# Tuning a nanobody against a phage head-tail connector protein

An arginine on a loop stands out in an otherwise leucine-rich, mostly helical site on the target, a phage gp6-like head-tail connector protein from Aeromonadaceae. The binder is a nanobody. Every structure and binding verdict here comes from prediction, and none has been measured.

Target sequence, possibly one domain of the protein: MLLITVAEAKAQCRIEPDEVDEDALLTGLIEAAISHIQSDINKPLVAVGEEGQVLTPALKLAALLLIGHWYTNREAVVTGTIATTLPLAYESLIHPYREIVVG

Starting nanobody: EVQLVESGGGVVQPGGSLRLSCAASGSIEDFLDMYWYRQAAGIERELIATILGSGEIYYVDSVKGRFTISRDNSENTMYLQMNSLRAEDTGLYYCAAHIKVRGGAEDYWGQGTLVTVSS

Predicted structure:
């Protein structure tokens, strides 16, 4: 079961709910967003009641920001257009969850 | 070039209300996500409210229930209704947005509008 549904990803990307042509892409973007956040905070993201970081509303918004950003810019990367930056709000939402690494 | 311009800041007594506006202009292909940040003196700029392209909304706990974010896509304008204002809400309020322009998506910032809550 995905921590973020394809329907939620469609809403973020402004894709009609009954349009299914991009479901596989959206599933991949959801998985990529979850993986990116897990690496960034150095904790697994889990469902409520499991050991790990629960996907809070702030973390869910961060994932949706990534999904929307990557969806919008996927063609720019393919066509060799200029590089884009991640949404700044992503950093604001993720920062409280980062594990401090003492080195 | 994309520009974001805030307005509506001012001086208000504790318990009062203000409505901030953020108008966008320029060659915008799409608004992806929009934000309000604030900065009190001596403190880092903090995210206080977000409205995503989906319409999903997030508030930090300190403003939840008092502030309301909204957007009017037909006029490229975002709003922040601030009720029950407190002295700790004093600061410079910035509008920001993640915007698709030709060639990519980037964050854009306004210049800020000052809100002072003082008796």
């Amino acid at each position: 079961m995905l921590l973020i549904t394809v329907a939620e990803a469609k809403a973020q990307c402004r894709i009609e709910p009954d349009e299914v042509d991009e479901d596989a892409l959206l599933t991949g973007l959801i998985e990529a967003a979850i993986s990116h956040i897990q690496s960034d905070i150095n904790k697994p993201l889990v469902a409520v009641g499991e050991e790990g970081q629960v996907l809070t509303p702030a973390l869910k918004l961060a994932a949706l920001l990534l999904i929307g950003h990557w969806y919008t810019n996927r063609e720019a990367v393919v066509t060799g257009t200029i590089a884009t930056t991640l949404p700044l709000a992503y950093e604001s939402l993720i920062h409280p969850y980062r594990e401090i690494v003492v080195g | 070039e994309v520009q974001l311009v805030e307005s509506g800041g001012g001086v208000v007594q504790p318990g009062g209300s203000l409505r901030l506006s953020c108008a966008a202009s320029g060659s915008i292909e799409d608004f992806l996500d929009m934000y309000w940040y604030r900065q009190a003196a001596g403190i880092e700029r903090e995210l206080i409210a977000t409205i995503l392209g989906s319409g999903e909304i997030y508030y930090v706990d300190s403003v939840k229930g008092r502030f309301t974010i909204s957007r009017d896509n037909s006029e490229n304008t975002m709003y922040l209704q601030m009720n029950s204002l407190r002295a700790e809400d004093t600061g410079l309020y910035y509008c920001a947005a993640h915007i698709k322009v030709r060639g990519g998506a980037e964050d854009y910032w306004g210049q800020g509008t000052l809100v002072t809550v003082s008796s």

Residues are numbered sequentially along each chain, not by an antibody scheme. At the start, the binder's CDR1 loop reaches target Gln12, Arg14, Leu65 and Ala89, while CDR2 covers the surface around target Leu61. CDR3 and the framework meet the target between Leu88 and Leu93. Each step makes one replacement in the baseline, the best design so far.

## 1. G103N

Is this binder improved by G103N? It appears not; predicted binding is about the same. Gly103 in CDR3 only grazes target Thr81, and asparagine finds no lasting partner. The added amide seems to have nothing to work with, and the baseline stays.

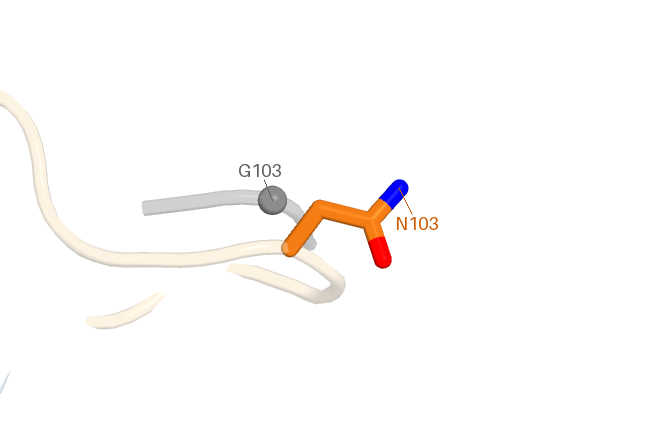
G103N, with the old binder laid onto the new pose, the old residue gray and the new orange; target residues are blue in close-ups, but none is near enough to draw here. Each close-up shows one of several predicted models, with close polar atoms joined by dashes; the text follows the consensus of the predictions, so the two can differ.

## 2. D33N

After D33N, how well does this binder bind? Probably about as well as before, the prediction suggests. Aspartate and asparagine at this CDR1 position both hydrogen-bond to target Gln12 and rest against Leu65, so the negative charge seems dispensable. Binder Tyr35 and Tyr37 gain hydrogen bonds to the target backbone at Leu88 and Ala89, respectively, without evident benefit. Asp33 stays.

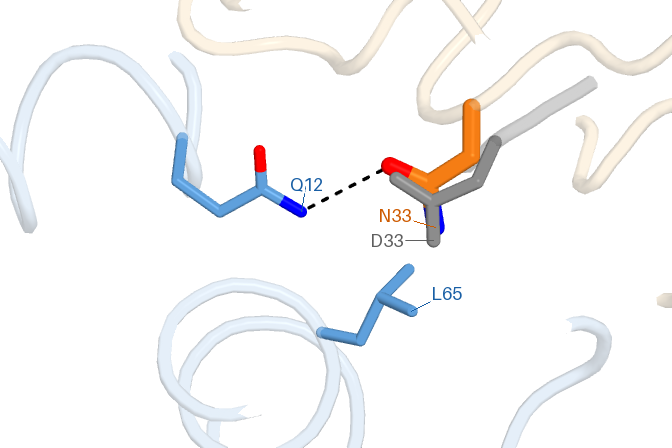
D33N beside target Gln12 and Leu65.

## 3. F31Q

Following F31Q, how does the binder compare with the baseline? It is predicted to bind far worse. Phe31 in CDR1 hydrogen-bonds to target Arg14 through its backbone, whereas the glutamine variant cannot be placed reliably on the target. Glutamine has the same backbone, so that contact does not explain the loss. The aromatic ring may help hold the loop in shape. Phe31 is retained.

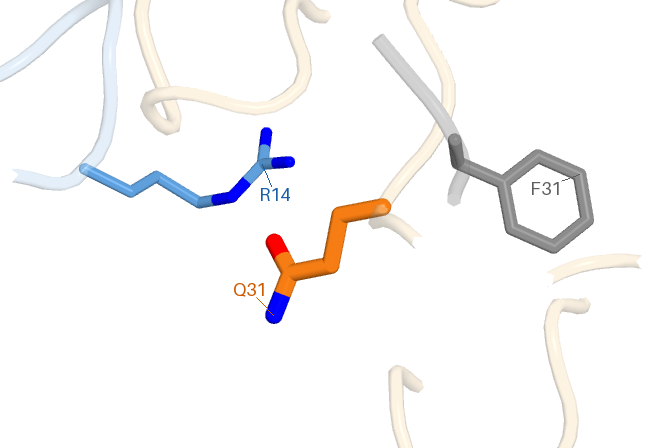
F31Q laid onto the earlier design's pose, beside target Arg14.

## 4. Y58W

Does the Y58W variant still hold onto the target as well as before? Yes, and it is predicted to hold even better. Tyr58 in CDR2 lies against target Ala58, Leu61 and Leu93. Tryptophan keeps these partners and reaches target Pro57, while binder Tyr35 gains contact with target Leu65. The larger ring plausibly covers more of this nonpolar patch. Y58W joins the baseline.

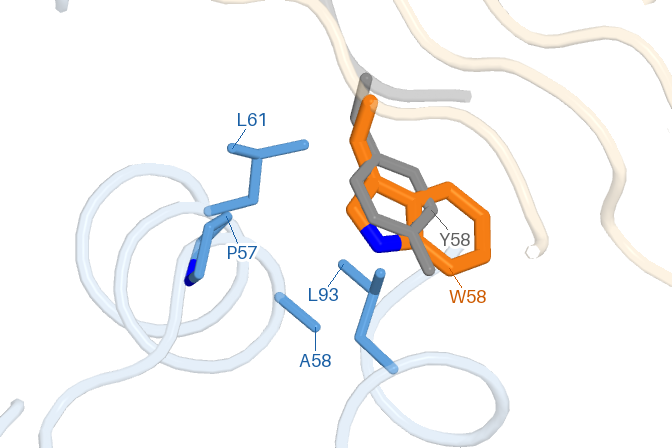
Y58W with target Pro57, Ala58, Leu61 and Leu93.

## 5. H98F

Is this binder improved by H98F? It appears so; predicted binding strengthens. His98 in CDR3 hardly reaches target His69, but phenylalanine settles against both His69 and Thr72. A somewhat larger, less polar ring may fit this helix face more closely.

Other contacts shift too. Binder Leu32 meets target Thr72, the backbone of binder Ala105 hydrogen-bonds to target Asn73, and binder Asp107 bonds to the backbone of target Leu88. Binder Ser54 loses its backbone hydrogen bond and packing with target Gln12. The baseline becomes Y58W+H98F.

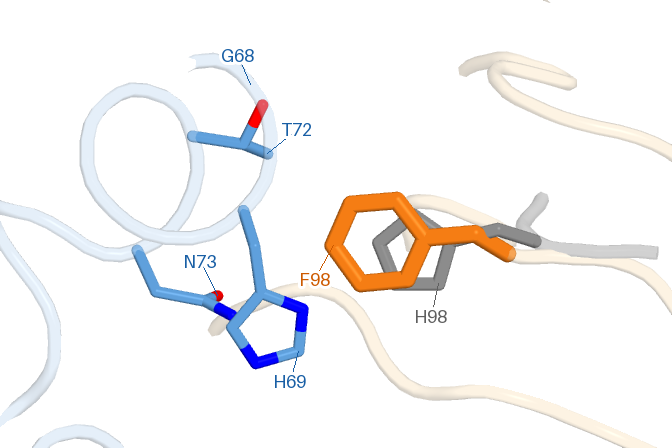
H98F with target Gly68, His69, Thr72 and Asn73.

## 6. F31Y

After F31Y, how well does this binder bind? It is expected to do about as well as before. Tyrosine preserves the CDR1 backbone hydrogen bond to target Arg14, and binder Ala105 picks up contact with target Thr72. Set beside the glutamine result, this suggests that an aromatic ring matters here and an added hydroxyl makes little difference. The baseline keeps Phe31.

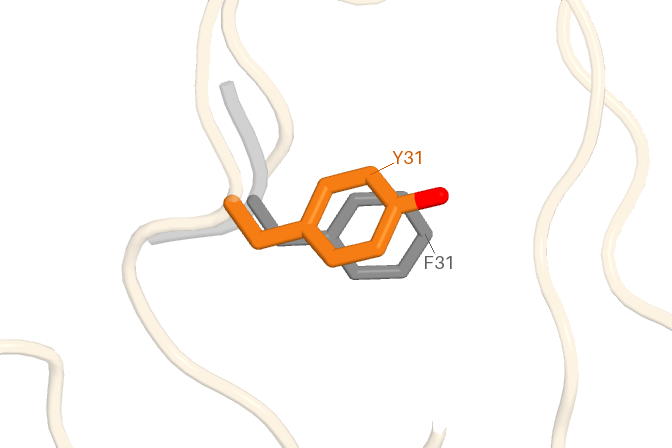
F31Y, with no target residue near enough to draw.

## 7. A105V

Following A105V, how does the binder compare with the baseline? Its predicted binding is worse. Ala105 in CDR3 makes a backbone hydrogen bond to target Asn73; valine loses it and leans on target Thr72 instead. The branched side chain may nudge the loop out of position, trading a directional bond for less useful packing. Ala105 remains.

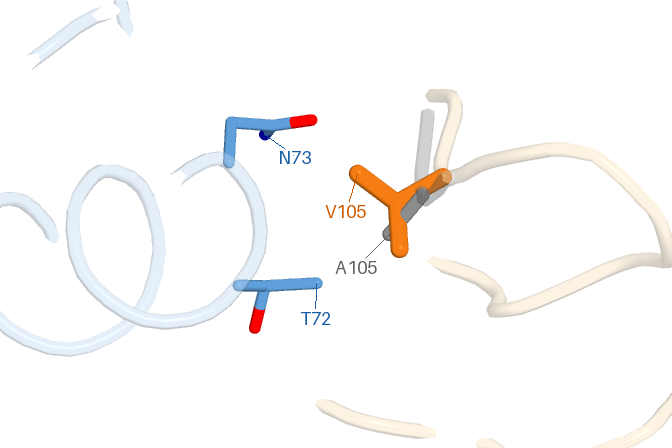
A105V beside target Thr72 and Asn73.

## 8. W58Y

Does the W58Y variant still hold onto the target as well as before? Yes, about as well, by prediction. Both rings cover target Ala58, Leu61 and Leu93. This reverses step 4 without a matching loss, so tryptophan's advantage may depend on the rest of the design: with binder Phe98 present, it no longer packs against target Pro57. Trp58 stays in the baseline.

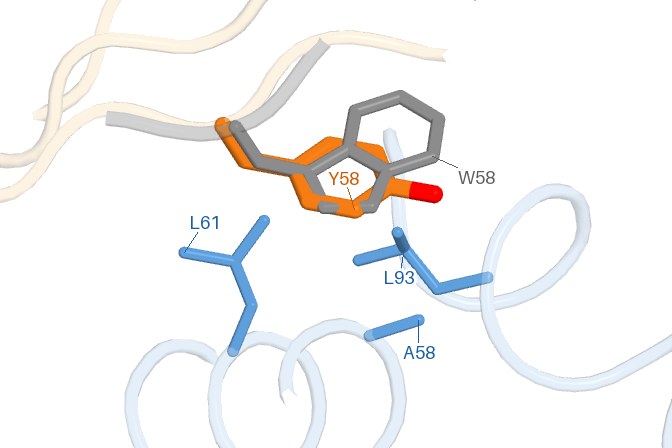
W58Y with target Ala58, Leu61 and Leu93.

## 9. D30N

Is this binder improved by D30N? It appears not; modelled binding hardly changes. Asp30 in CDR1 forms a salt bridge with target Arg14, while neutral asparagine only brushes it. The charge pair apparently contributes little, as often happens where water competes for both partners. Asp30 is kept.

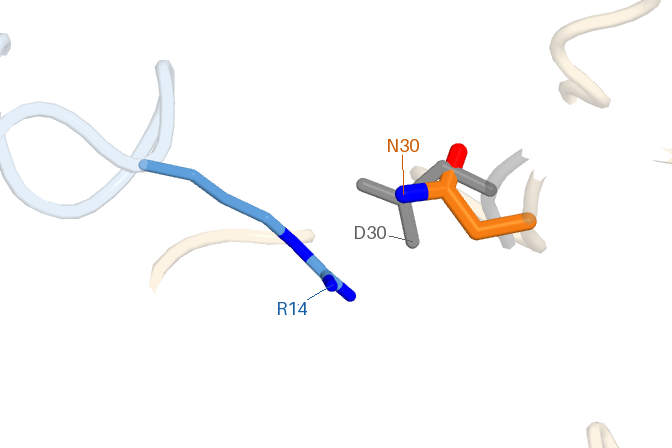
D30N beside target Arg14.

## 10. L32Q

After L32Q, how well does this binder bind? Its computed binding is much as before. Leu32 in CDR1 rests against target Thr72, and glutamine keeps that contact while adding a hydrogen bond to it. Meanwhile, binder Phe31 loses its backbone bond to target Arg14. The gain and loss may cancel, and Leu32 stays.

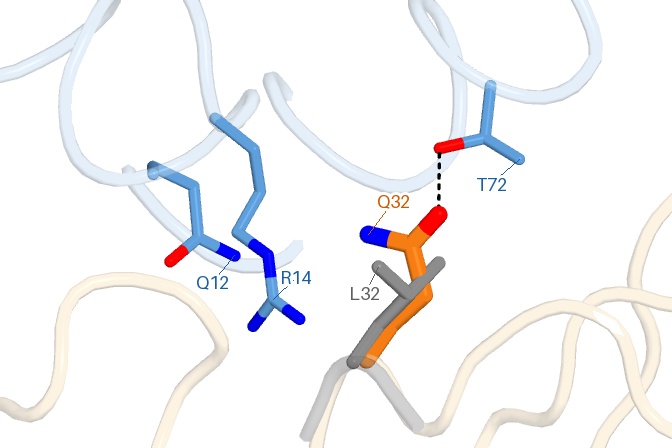
L32Q with target Gln12, Arg14 and Thr72.

## 11. W58F

Following W58F, how does the binder compare with the baseline? It is predicted to bind comparably. Phenylalanine, like tryptophan, sits against target Ala58, Leu61 and Leu93. In this baseline, the patch seems content with any of the aromatic rings tried, with or without a polar group. Trp58 carries on.

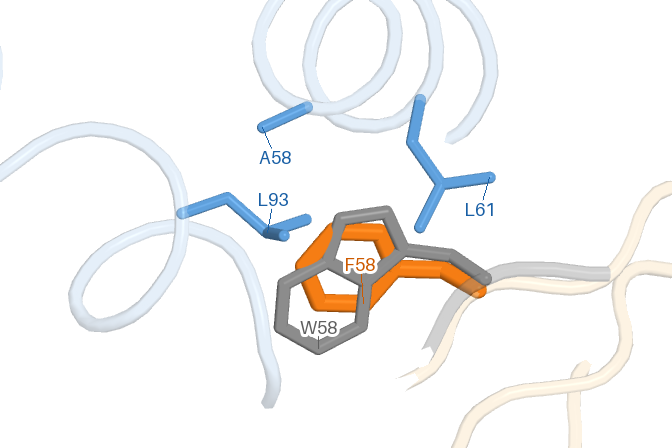
W58F with target Ala58, Leu61 and Leu93.

## 12. L52W

Does the L52W variant still hold onto the target as well as before? No, its predicted hold is far weaker. Leu52 in CDR2 nestles among target Gln12, Leu61, Leu64 and Leu65. Tryptophan loses Leu64 and reaches target Leu93, keeping the others. Its broad, rigid ring is probably too bulky to seat properly between these helical residues, even though it still touches them. Leu52 is retained.

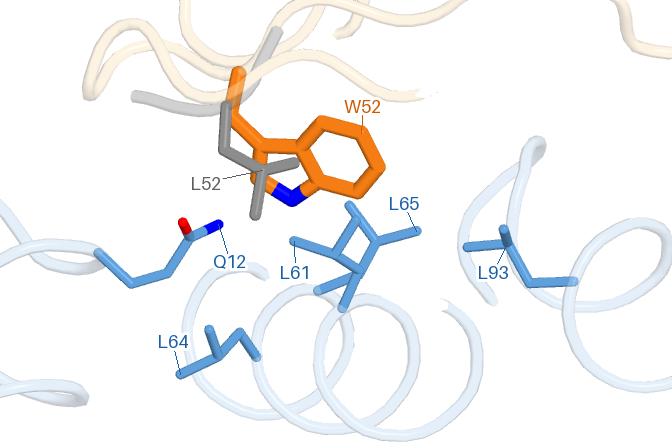
L52W among target Gln12, Leu61, Leu64, Leu65 and Leu93.

## 13. G104A

Is this binder improved by G104A? It appears not; predicted binding stays about level. Glycine and alanine at this CDR3 position both merely skim target Asn73. The extra methyl group seems to be tolerated without finding a surface to cover. The baseline is unchanged.

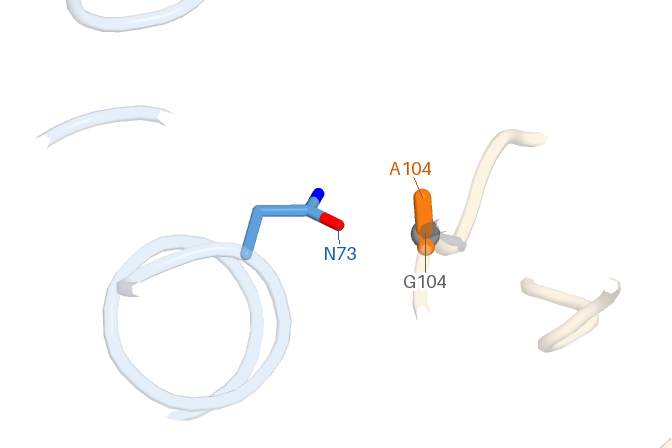
G104A beside target Asn73.

## 14. D33Y

After D33Y, how well does this binder bind? Probably less well than before, according to the prediction. Tyrosine keeps aspartate's hydrogen bond to target Gln12 and contact with Leu65, and adds packing against target Gln12 and Gly68. Binder Tyr37 gains a hydrogen bond to target Ser92, as does the backbone of binder Gly53 to target Gln12.

However, binder Leu52 loses touch with target Gln12 and Leu64. The large ring may displace that leucine, at a cost the new contacts do not repay. Asp33 stays.

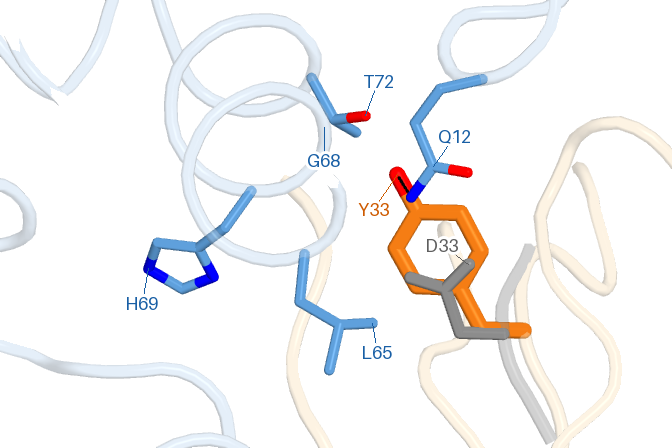
D33Y with target Gln12, Leu65, Gly68, His69 and Thr72.

## 15. D107L

Following D107L, how does the binder compare with the baseline? It is predicted to bind far worse. Asp107 in CDR3 lies against target Leu88 and hydrogen-bonds to its backbone; with leucine, no trustworthy arrangement of the complex emerges. A leucine side chain cannot make that bond, which may be what anchors CDR3 to this target loop. Asp107 remains.

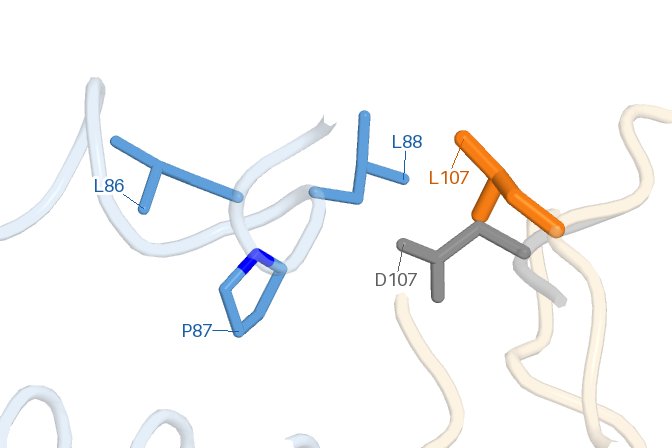
D107L with target Leu86, Pro87 and Leu88.

## 16. G53P

Does the G53P variant still hold onto the target as well as before? Yes, and its modelled hold is even better. Gly53 in CDR2 makes only glancing contact with target Ala11, Gln12 and Arg14, whereas proline presses against Gln12 and Arg14. Binder Leu52 gives up target Gln12 but keeps Leu61 and Leu64. The proline ring may both fill a gap and stiffen the loop. G53P joins the baseline.

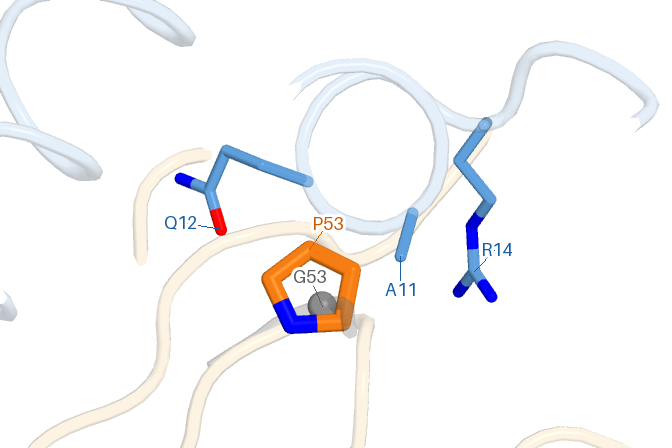
G53P with target Ala11, Gln12 and Arg14.

## 17. D30E

Is this binder improved by D30E? It appears not; computed binding is about the same. Either acid lies against target Arg14 and forms a salt bridge with it. With the longer glutamate, binder Arg71 no longer sits close to that like charge, but binder Phe31 loses its backbone bond to target Arg14 and binder Lys100 leaves target Thr72. These shifts may offset one another. Asp30 is kept.

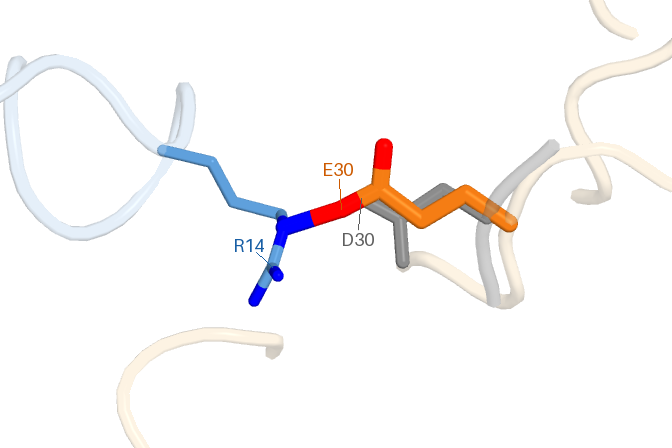
D30E beside target Arg14.

## The resulting design

The best design carries G53P+Y58W+H98F. It is predicted to bind far better than the starting nanobody, with moderate confidence in the modelled interface.

Final sequence: EVQLVESGGGVVQPGGSLRLSCAASGSIEDFLDMYWYRQAAGIERELIATILPSGEIWYVDSVKGRFTISRDNSENTMYLQMNSLRAEDTGLYYCAAFIKVRGGAEDYWGQGTLVTVSS

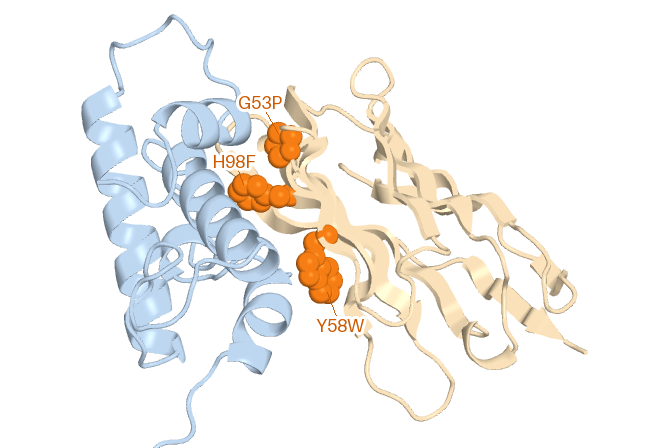
The whole final complex, with the target pale blue, the binder pale orange and the side chains that differ from the start as orange spheres.

## What this target wants from a binder

The predictions favor nonpolar side chains sized to fit the target's helices. That means leucine at binder position 52 against target Leu61 and Leu64, phenylalanine at 98 against target His69 and Thr72, and proline at 53 against target Gln12 and the nearby loop's Arg14. An aromatic ring at binder position 58 suits target Ala58, Leu61 and Leu93, though tryptophan shows no clear edge once Phe98 is present.

They also favor keeping particular hydrogen bonds: binder Asp107 to the backbone of target Leu88, the backbone of binder Ala105 to target Asn73, and a compact aspartate or asparagine at binder position 33 to target Gln12. Binder position 31 does well with phenylalanine or tyrosine, perhaps to support its loop. Binder positions 30, 32, 103 and 104 tolerate the replacements tried, and even the salt bridge to target Arg14 seems optional.

The predictions argue most strongly against glutamine at binder position 31, tryptophan at 52 and leucine at 107, and also against the added bulk of tyrosine at 33 or valine at 105.